Substitutions in a minibinder for a Neobacillus EF-hand protein

The target is an EF-hand domain-containing protein from Neobacillus.

Target sequence: MIENNVLGFHKVCVYSLKMKPKEFVFIFAKNEQEANQFYKKTFQQMPMNCHEYYLDFKFTRGDGVISFREMRKEFESFPAIAGYFRR

Starting 82-residue binder: NVDLSSLRIAFIIFEYEDKNGNKKVIIYKEIYDKNDPKSIIKVRDIAFKLYDEVEKKLKKEGAELPEMMVVFSGKSVAGAFQ

Predicted starting complex, target first:
């Protein structure tokens, strides 16, 4: 669904959802409720918690340094899985 | 019935510090289908298996445990096969 992108004033954020003590999934969504619903639909279970994450967090990807904010521009529809993190 | 326009790259990224304190990165690439949740879960499973292998190697070298990220790019791979 991309309707919030059509109006240009809704912001898609990134959410960190705890799967296990050291395992997190990142989801692009407009709010916490959408992130939790998408997680449940995808993984068939509830996450341990859900928090909005720093959108300007930068990391090295195979094509250089990128943030979730820049990465978000690559997607045509939301919500979407952005990634996984394991400590 | 694979639609190439829905194929994307997932990056599996390991970051660690070597014995000299230099940050190092190991990157693997997998293809996923943005319309197929099973392909996303498969990439996660591959990444966790790779983590175990990388962790063992780094422990033998006396390095700290790596941090792993899996990043799902939203860019289509259709043009990349040219």
């Amino acid at each position: 669904m991309i309707e919030n992108n059509v109006l240009g004033f809704h912001k898609v954020c990134v959410y960190s959802l705890k799967m296990k003590p050291k395992e997190f999934v990142f989801i692009f969504a407009k709010n916490e409720q959408e992130a939790n619903q998408f997680y449940k639909k995808t993984f068939q279970q509830m996450p341990m918690n859900c928090h909005e994450y720093y959108l300007d967090f930068k990391f090295t990807r195979g094509d250089g340094v990128i943030s979730f904010r820049e990465m978000r521009k690559e997607f045509e529809s939301f919500p979407a899985i952005a990634g996984y993190f394991r400590r | 019935n694979v639609d190439l326009s829905s194929l994307r790259i997932a990056f599996i990224i390991f970051e660690y510090e070597d014995k000299n304190g230099n940050k190092k990165v190991i990157i693997y690439k997998e293809i996923y289908d943005k319309n197929d949740p099973k392909s996303i879960i498969k990439v996660r499973d591959i990444a966790f298996k790779l983590y175990d292998e990388v962790e063992k190697k780094l422990k033998k070298e006396g390095a700290e445990l790596p941090e792993m990220m899996v990043v799902f790019s939203g860019k289509s791979v259709a043009g990349a096969f040219q």

All structures and binding changes here are computed predictions, not measurements.

Q: The first candidate changes binder phenylalanine 48 to tyrosine, valine 71 to alanine and phenylalanine 72 to glutamate. The originals contact target Glu23/Arg86, Phe59/Arg61/Met71 and Ile81/Ala82/Gly83, respectively. What is the binding consequence?

A: Greatly reduced predicted binding, with no reliable placement on the target. Lost hydrophobic contact may contribute. The starting binder remains the parent sequence, which changes only when a candidate beats it.

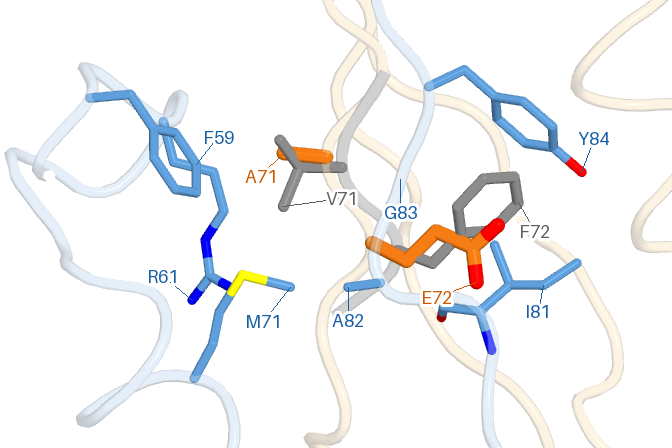
Phenylalanine 72 to glutamate and valine 71 to alanine near target Phe59 and Ile81, with old side chains gray, new ones orange and target residues blue. In every panel, a dashed line is a polar contact in that particular model; some don't hold up in repeat predictions, and the text doesn't count them.

Q: Do tyrosine 51 to asparagine, valine 70 to proline and phenylalanine 72 to leucine raise binding? Binder Tyr51 rests against target Arg86, while Val70 and Phe72 pair backbones with target Tyr84 and Ala82.

A: They don't; predicted binding falls sharply and the pose is uncertain. Proline lacks a backbone NH and could disrupt strand pairing, though its effect is not isolated.

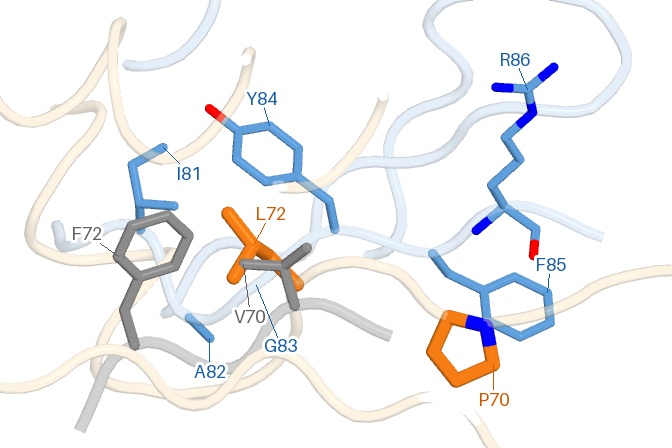
Phenylalanine 72 to leucine and valine 70 to proline, overlaid on the earlier pose beside target Ala82 and Tyr84.

Q: What verdict would you give arginine 44 to tryptophan, tyrosine 51 to aspartate and methionine 68 to tryptophan? The first position touches target Tyr84, the others Arg86.

A: Unfavourable; predicted binding drops steeply, without a dependable pose. Two bulky rings may crowd the interface.

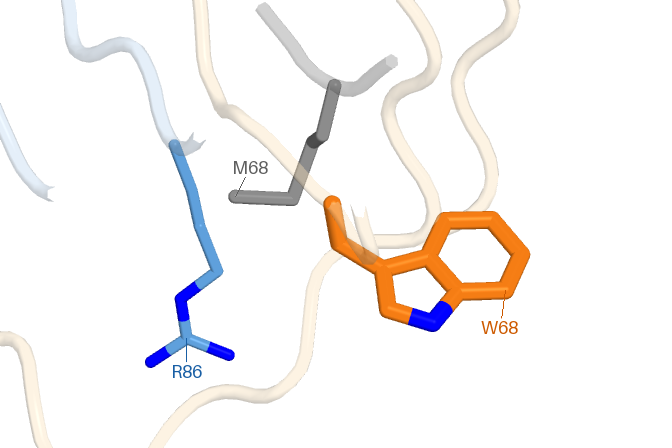
Methionine 68 to tryptophan beside target Arg86.

Q: Binder Arg8 salt-bridges target Glu76, Ile13 touches target Arg61, and Phe72 covers target Ile81 to Gly83. If I introduce arginine 8 to glutamate, isoleucine 13 to glutamate and phenylalanine 72 to arginine, does binding go down?

A: Yes, the prediction drops. Binder Glu13 reaches target Thr60 and Gly62, and Arg72 reaches target Arg61 and Phe75. These apparently cannot replace the lost salt bridge, Ala82 pairing and hydrogen bonds to target Glu74.

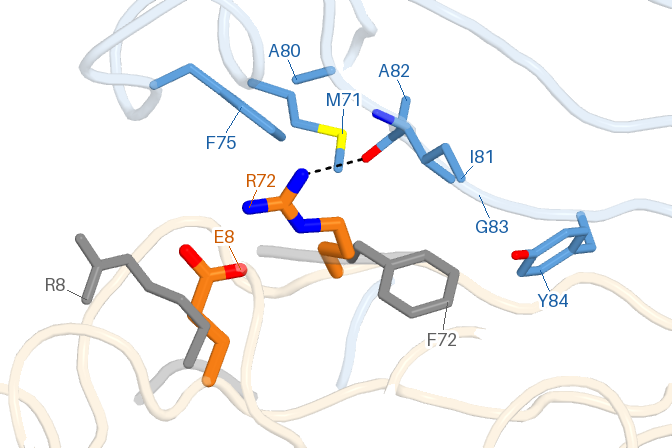
Phenylalanine 72 to arginine and arginine 8 to glutamate, with target Phe75, Ile81 and Ala82.

Q: Is glutamate 67 to serine, where the binder's third strand lies against target Phe85, a neutral change?

A: No, it is predicted to be beneficial and enters the parent sequence. Serine only grazes target Phe85 to Arg87, while binder Met69 gains target Phe26. A small, uncharged residue may let the strand settle better.

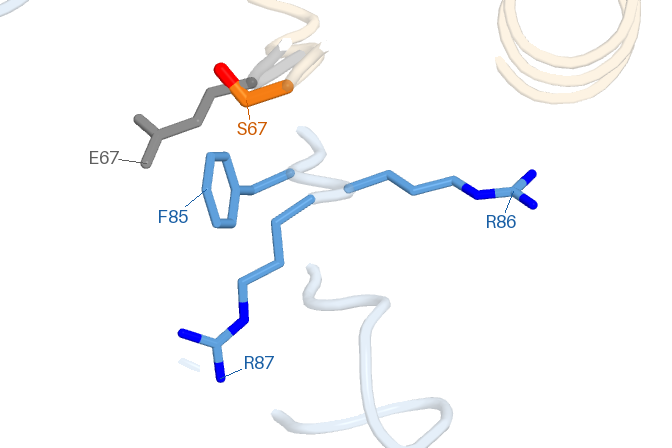
Glutamate 67 to serine beside target Phe85, Arg86 and Arg87.

Q: Summarise the effect of arginine 44 to lysine, a helix position now contacting target Met19, Phe43 and Tyr84.

A: Enhanced predicted binding, so lysine is carried forward. It keeps all three contacts, and binder Ile41 gains target Thr42. The slimmer side chain may fit this largely hydrophobic patch more easily.

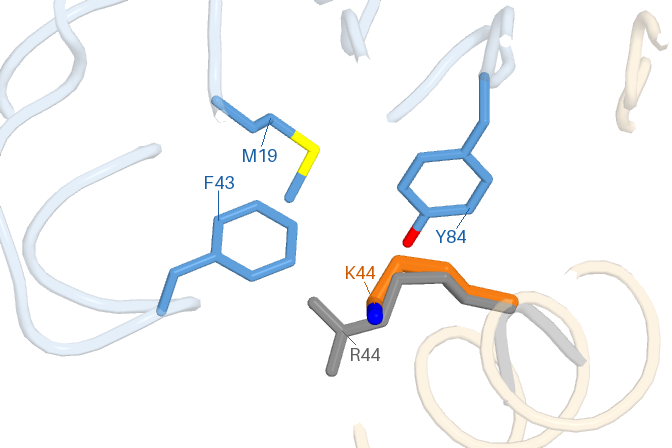
Arginine 44 to lysine among target Met19, Phe43 and Tyr84.

Q: Does phenylalanine 11 to lysine raise binding? This first-strand ring lies against target Arg61 and Gly62.

A: It doesn't; it greatly lowers predicted binding. Lysine hydrogen-bonds to the target's Arg61 backbone and salt-bridges Asp63, while binder Lys34 loses target Glu76. These contacts do not readily explain so large a fall.

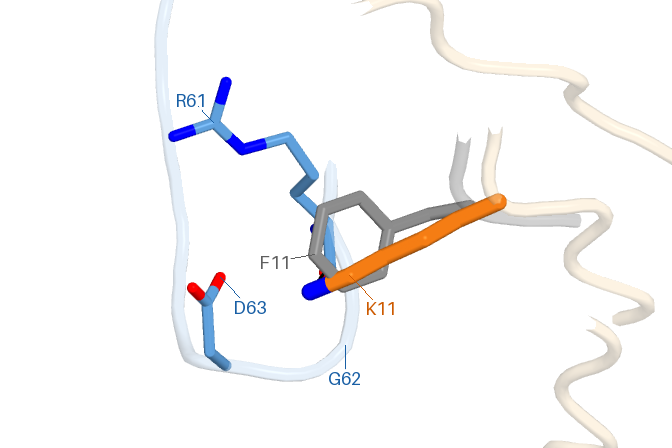
Phenylalanine 11 to lysine near target Arg61, Gly62 and Asp63.

Q: How would you judge tyrosine 51 to arginine, on the binder helix against target Arg86?

A: Unfavourable; predicted binding goes far down. Two positive charges now sit together, so repulsion probably replaces a useful ring contact.

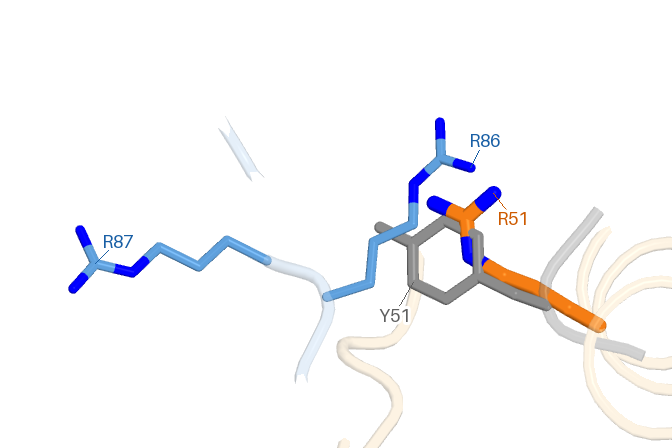
Tyrosine 51 to arginine beside target Arg86 and Arg87.

Q: Binder Phe48 touches target Glu23 and Arg86, Pro66 grazes target Arg87, and Lys75 lies against target Glu74 near Arg61. With phenylalanine 48 to aspartate, proline 66 to lysine and lysine 75 to glycine, does binding go down?

A: No, the prediction goes up, and all three join the parent sequence. Binder Asp48 salt-bridges target Arg86, despite nearby Glu23, which now pairs with binder Lys44. Gly75 removes a positive charge near target Arg61, and Lys66 still only grazes Arg87. Better charge matching seems likely, but no single substitution can take the credit.

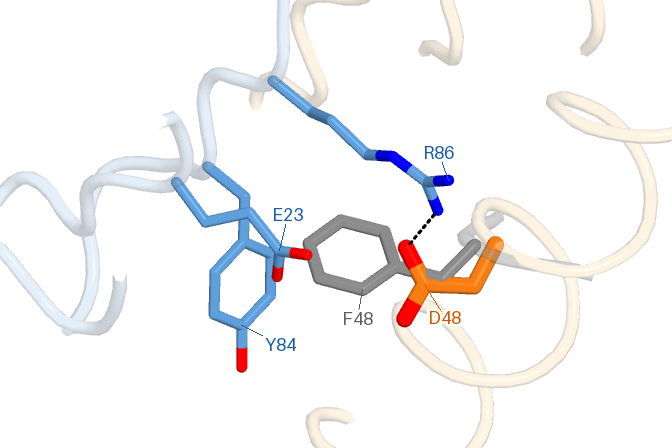
Phenylalanine 48 to aspartate near target Glu23, Tyr84 and Arg86.

Q: Are tyrosine 51 to isoleucine, methionine 68 to phenylalanine and valine 71 to alanine neutral together? The first two positions touch target Arg86, the third Phe59, Arg61 and Met71.

A: No, they are predicted to be very detrimental. Binder Phe68 adds target Tyr84, but Ala71 no longer reaches target Met71, and the helix loses salt bridges to target Glu23 and Arg86. Looser packing may contribute.

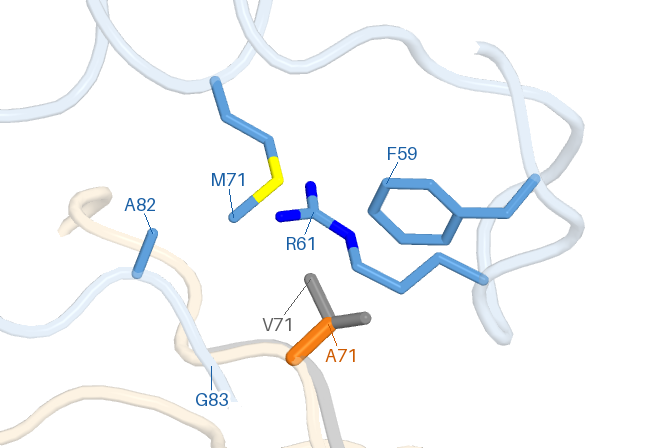
Valine 71 to alanine near target Phe59, Arg61 and Met71.

Q: What follows from phenylalanine 11 to lysine, valine 25 to glutamine and serine 73 to glycine? Binder Phe11 contacts target Arg61 and Gly62, Val25 has no stable partner, and Ser73 brushes target Arg61, Glu74 and Phe75.

A: Essentially unaltered predicted binding, so none is kept. Binder Lys11 sits against target Arg61 despite their like charges, and Gln25 reaches target Thr60. Lysine's earlier penalty seems to depend on context.

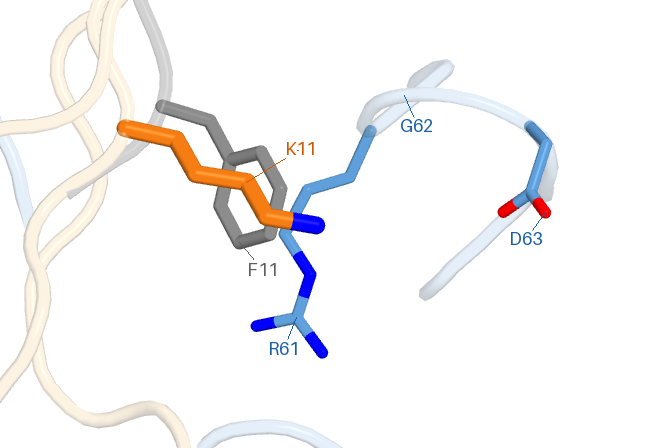
Phenylalanine 11 to lysine beside target Arg61 and Asp63.

Q: Does glutamate 15 to tyrosine, at a first-strand position without lasting target contact, raise binding?

A: It doesn't; predicted binding is flat. Tyrosine hydrogen-bonds to the target's Thr60 backbone, but binder Lys44 loses target Glu23, so gains and losses may cancel.

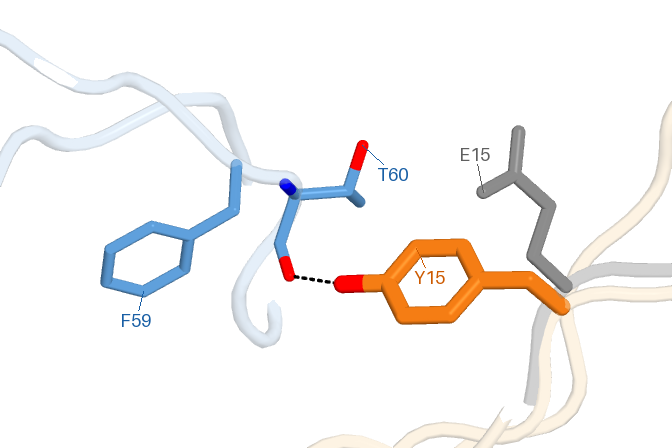
Glutamate 15 to tyrosine near target Phe59 and Thr60.

Q: What is your verdict on lysine 34 to asparagine, in a binder loop that salt-bridges target Glu76?

A: Neutral; predicted binding is flat. The bridge disappears, suggesting it contributes little, perhaps because binder Arg8 also pairs with that glutamate.

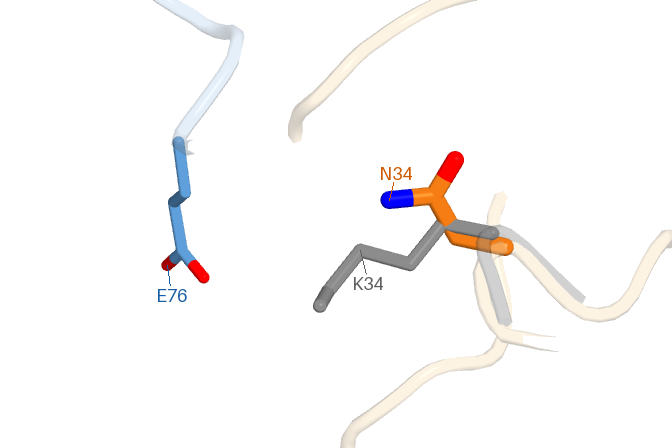
Lysine 34 to asparagine near target Glu76.

Q: If I introduce phenylalanine 11 to glutamate, replacing the ring against target Arg61 and Gly62, does binding go down?

A: No, the prediction holds steady. Glutamate hydrogen-bonds to the target's Gly62 backbone, so the ring appears dispensable.

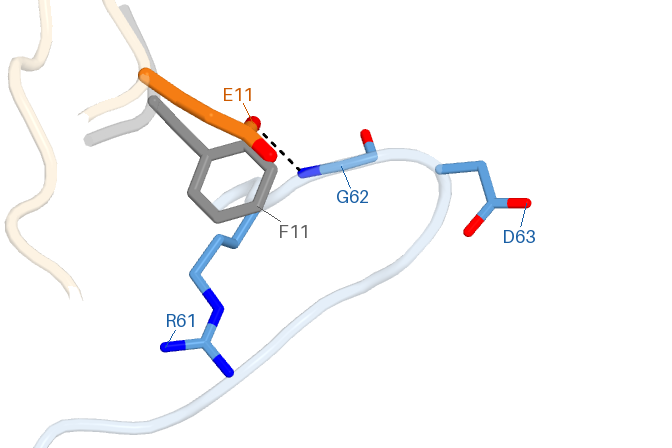
Phenylalanine 11 to glutamate near target Arg61, Gly62 and Asp63.

Q: Is tyrosine 51 to leucine, against target Arg86, a neutral change?

A: No, it is predicted to be detrimental. Leucine still touches target Arg86, but binder Asp52 loses its salt bridge there. Tyrosine may hold the arginine in a more useful position.

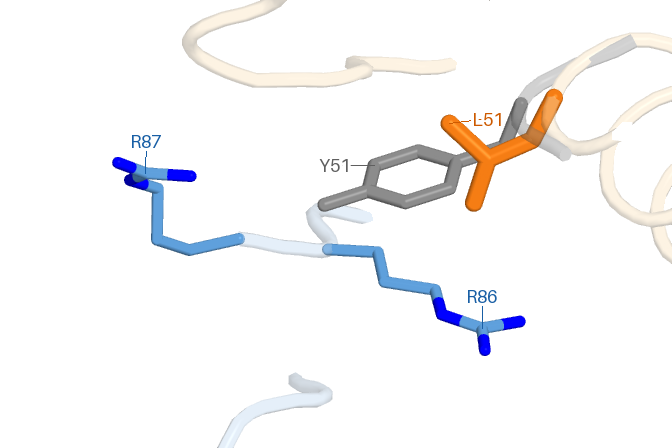
Tyrosine 51 to leucine beside target Arg86 and Arg87.

Q: Summarise the effect of tyrosine 51 to phenylalanine, valine 70 to threonine and glycine 74 to tyrosine, which face target Arg86, Tyr84 and Glu74, respectively.

A: Reduced predicted binding. Those contacts persist and binder Tyr74 adds target Phe75, but binder Arg8 loses target Glu76. The contacts leave the cause unclear.

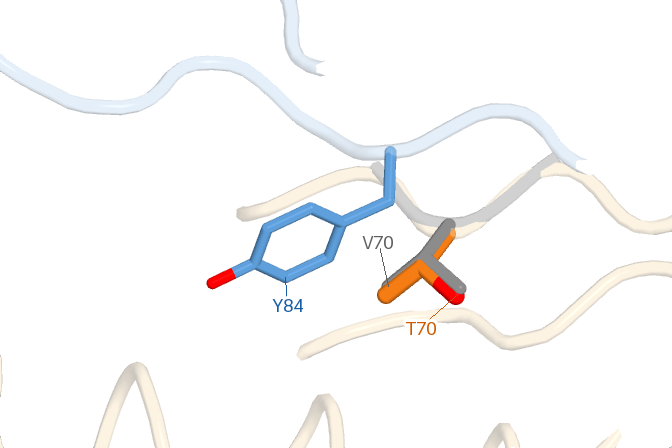
Valine 70 to threonine beside target Tyr84.

Q: Does methionine 69 to isoleucine raise binding? This third-strand side chain nestles among target Phe26, Phe59 and Phe85.

A: It doesn't; it lowers predicted binding. Isoleucine keeps target Phe59 and Phe85 but misses Phe26, probably because it has less reach.

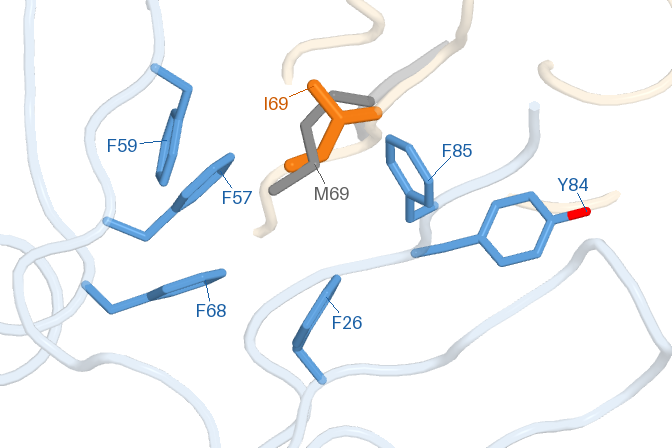
Methionine 69 to isoleucine among target Phe26, Phe59 and Phe85.

Q: How would you rate lysine 44 to histidine, methionine 68 to glutamate and phenylalanine 72 to methionine? The originals contact target Met19/Glu23/Tyr84, Arg86 and Ile81 through Tyr84, respectively.

A: Unfavourable; predicted binding falls sharply. Backbone pairing survives, but binder His44 only hydrogen-bonds to target Glu23, Glu68 loses side-chain packing with target Arg86, and Met72 misses target Gly83 and Tyr84. Pairing alone seems insufficient.

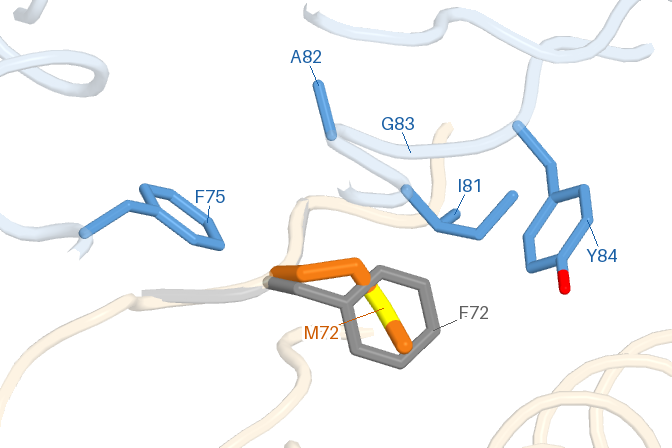
Phenylalanine 72 to methionine beside target Ile81 through Tyr84.

Q: With phenylalanine 11 to lysine, methionine 69 to phenylalanine and valine 71 to arginine, does binding go down? The originals touch target Arg61/Gly62, Phe26/Phe59/Phe85 and Phe59/Arg61/Met71, respectively.

A: No, the prediction holds steady, and the parent sequence stays. Binder Lys11 loses contact, Phe69 keeps all three target rings and adds Gly83 and Tyr84, and Arg71 trades target Phe59 and Arg61 for a Glu74 salt bridge. These shifts may offset one another.

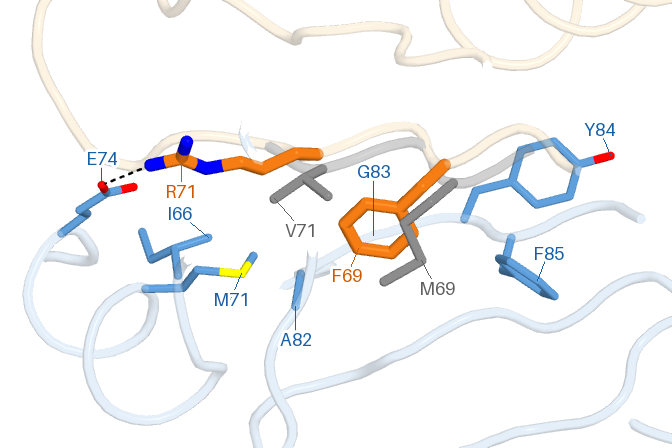
Methionine 69 to phenylalanine and valine 71 to arginine near target Met71, Glu74 and Phe85.

The best design carries Lys44, Asp48, Lys66, Ser67 and Gly75. Its modelled interface is confident, and its predicted binding far exceeds the starting binder's.

Final sequence: NVDLSSLRIAFIIFEYEDKNGNKKVIIYKEIYDKNDPKSIIKVKDIADKLYDEVEKKLKKEGAELKSMMVVFSGGSVAGAFQ

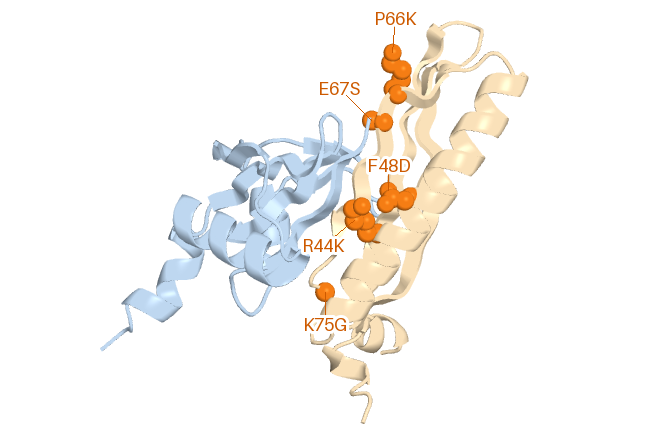
The final complex, target pale blue and binder pale orange, with changed side chains as orange spheres.

For this target, the predictions favor a binder strand whose positions 68, 70 and 72 pair backbones with target Arg86, Tyr84 and Ala82. Position 69 suits a hydrophobic side chain that reaches target Phe26, and 67 prefers serine to glutamate. Phe72 is best retained, although it was only ever changed alongside other residues.

On the binder helix, the predictions favor Lys44 against target Met19, Glu23 and Tyr84, and Tyr51 with acidic neighbours at 48 and 52 around target Arg86. Binder positions 15 and 34 look tolerant, and 11 accepts glutamate, though lysine is risky. Avoid positive charge or leucine at 51 and isoleucine at 69, and be wary of proline in the pairing strand or alanine at 71.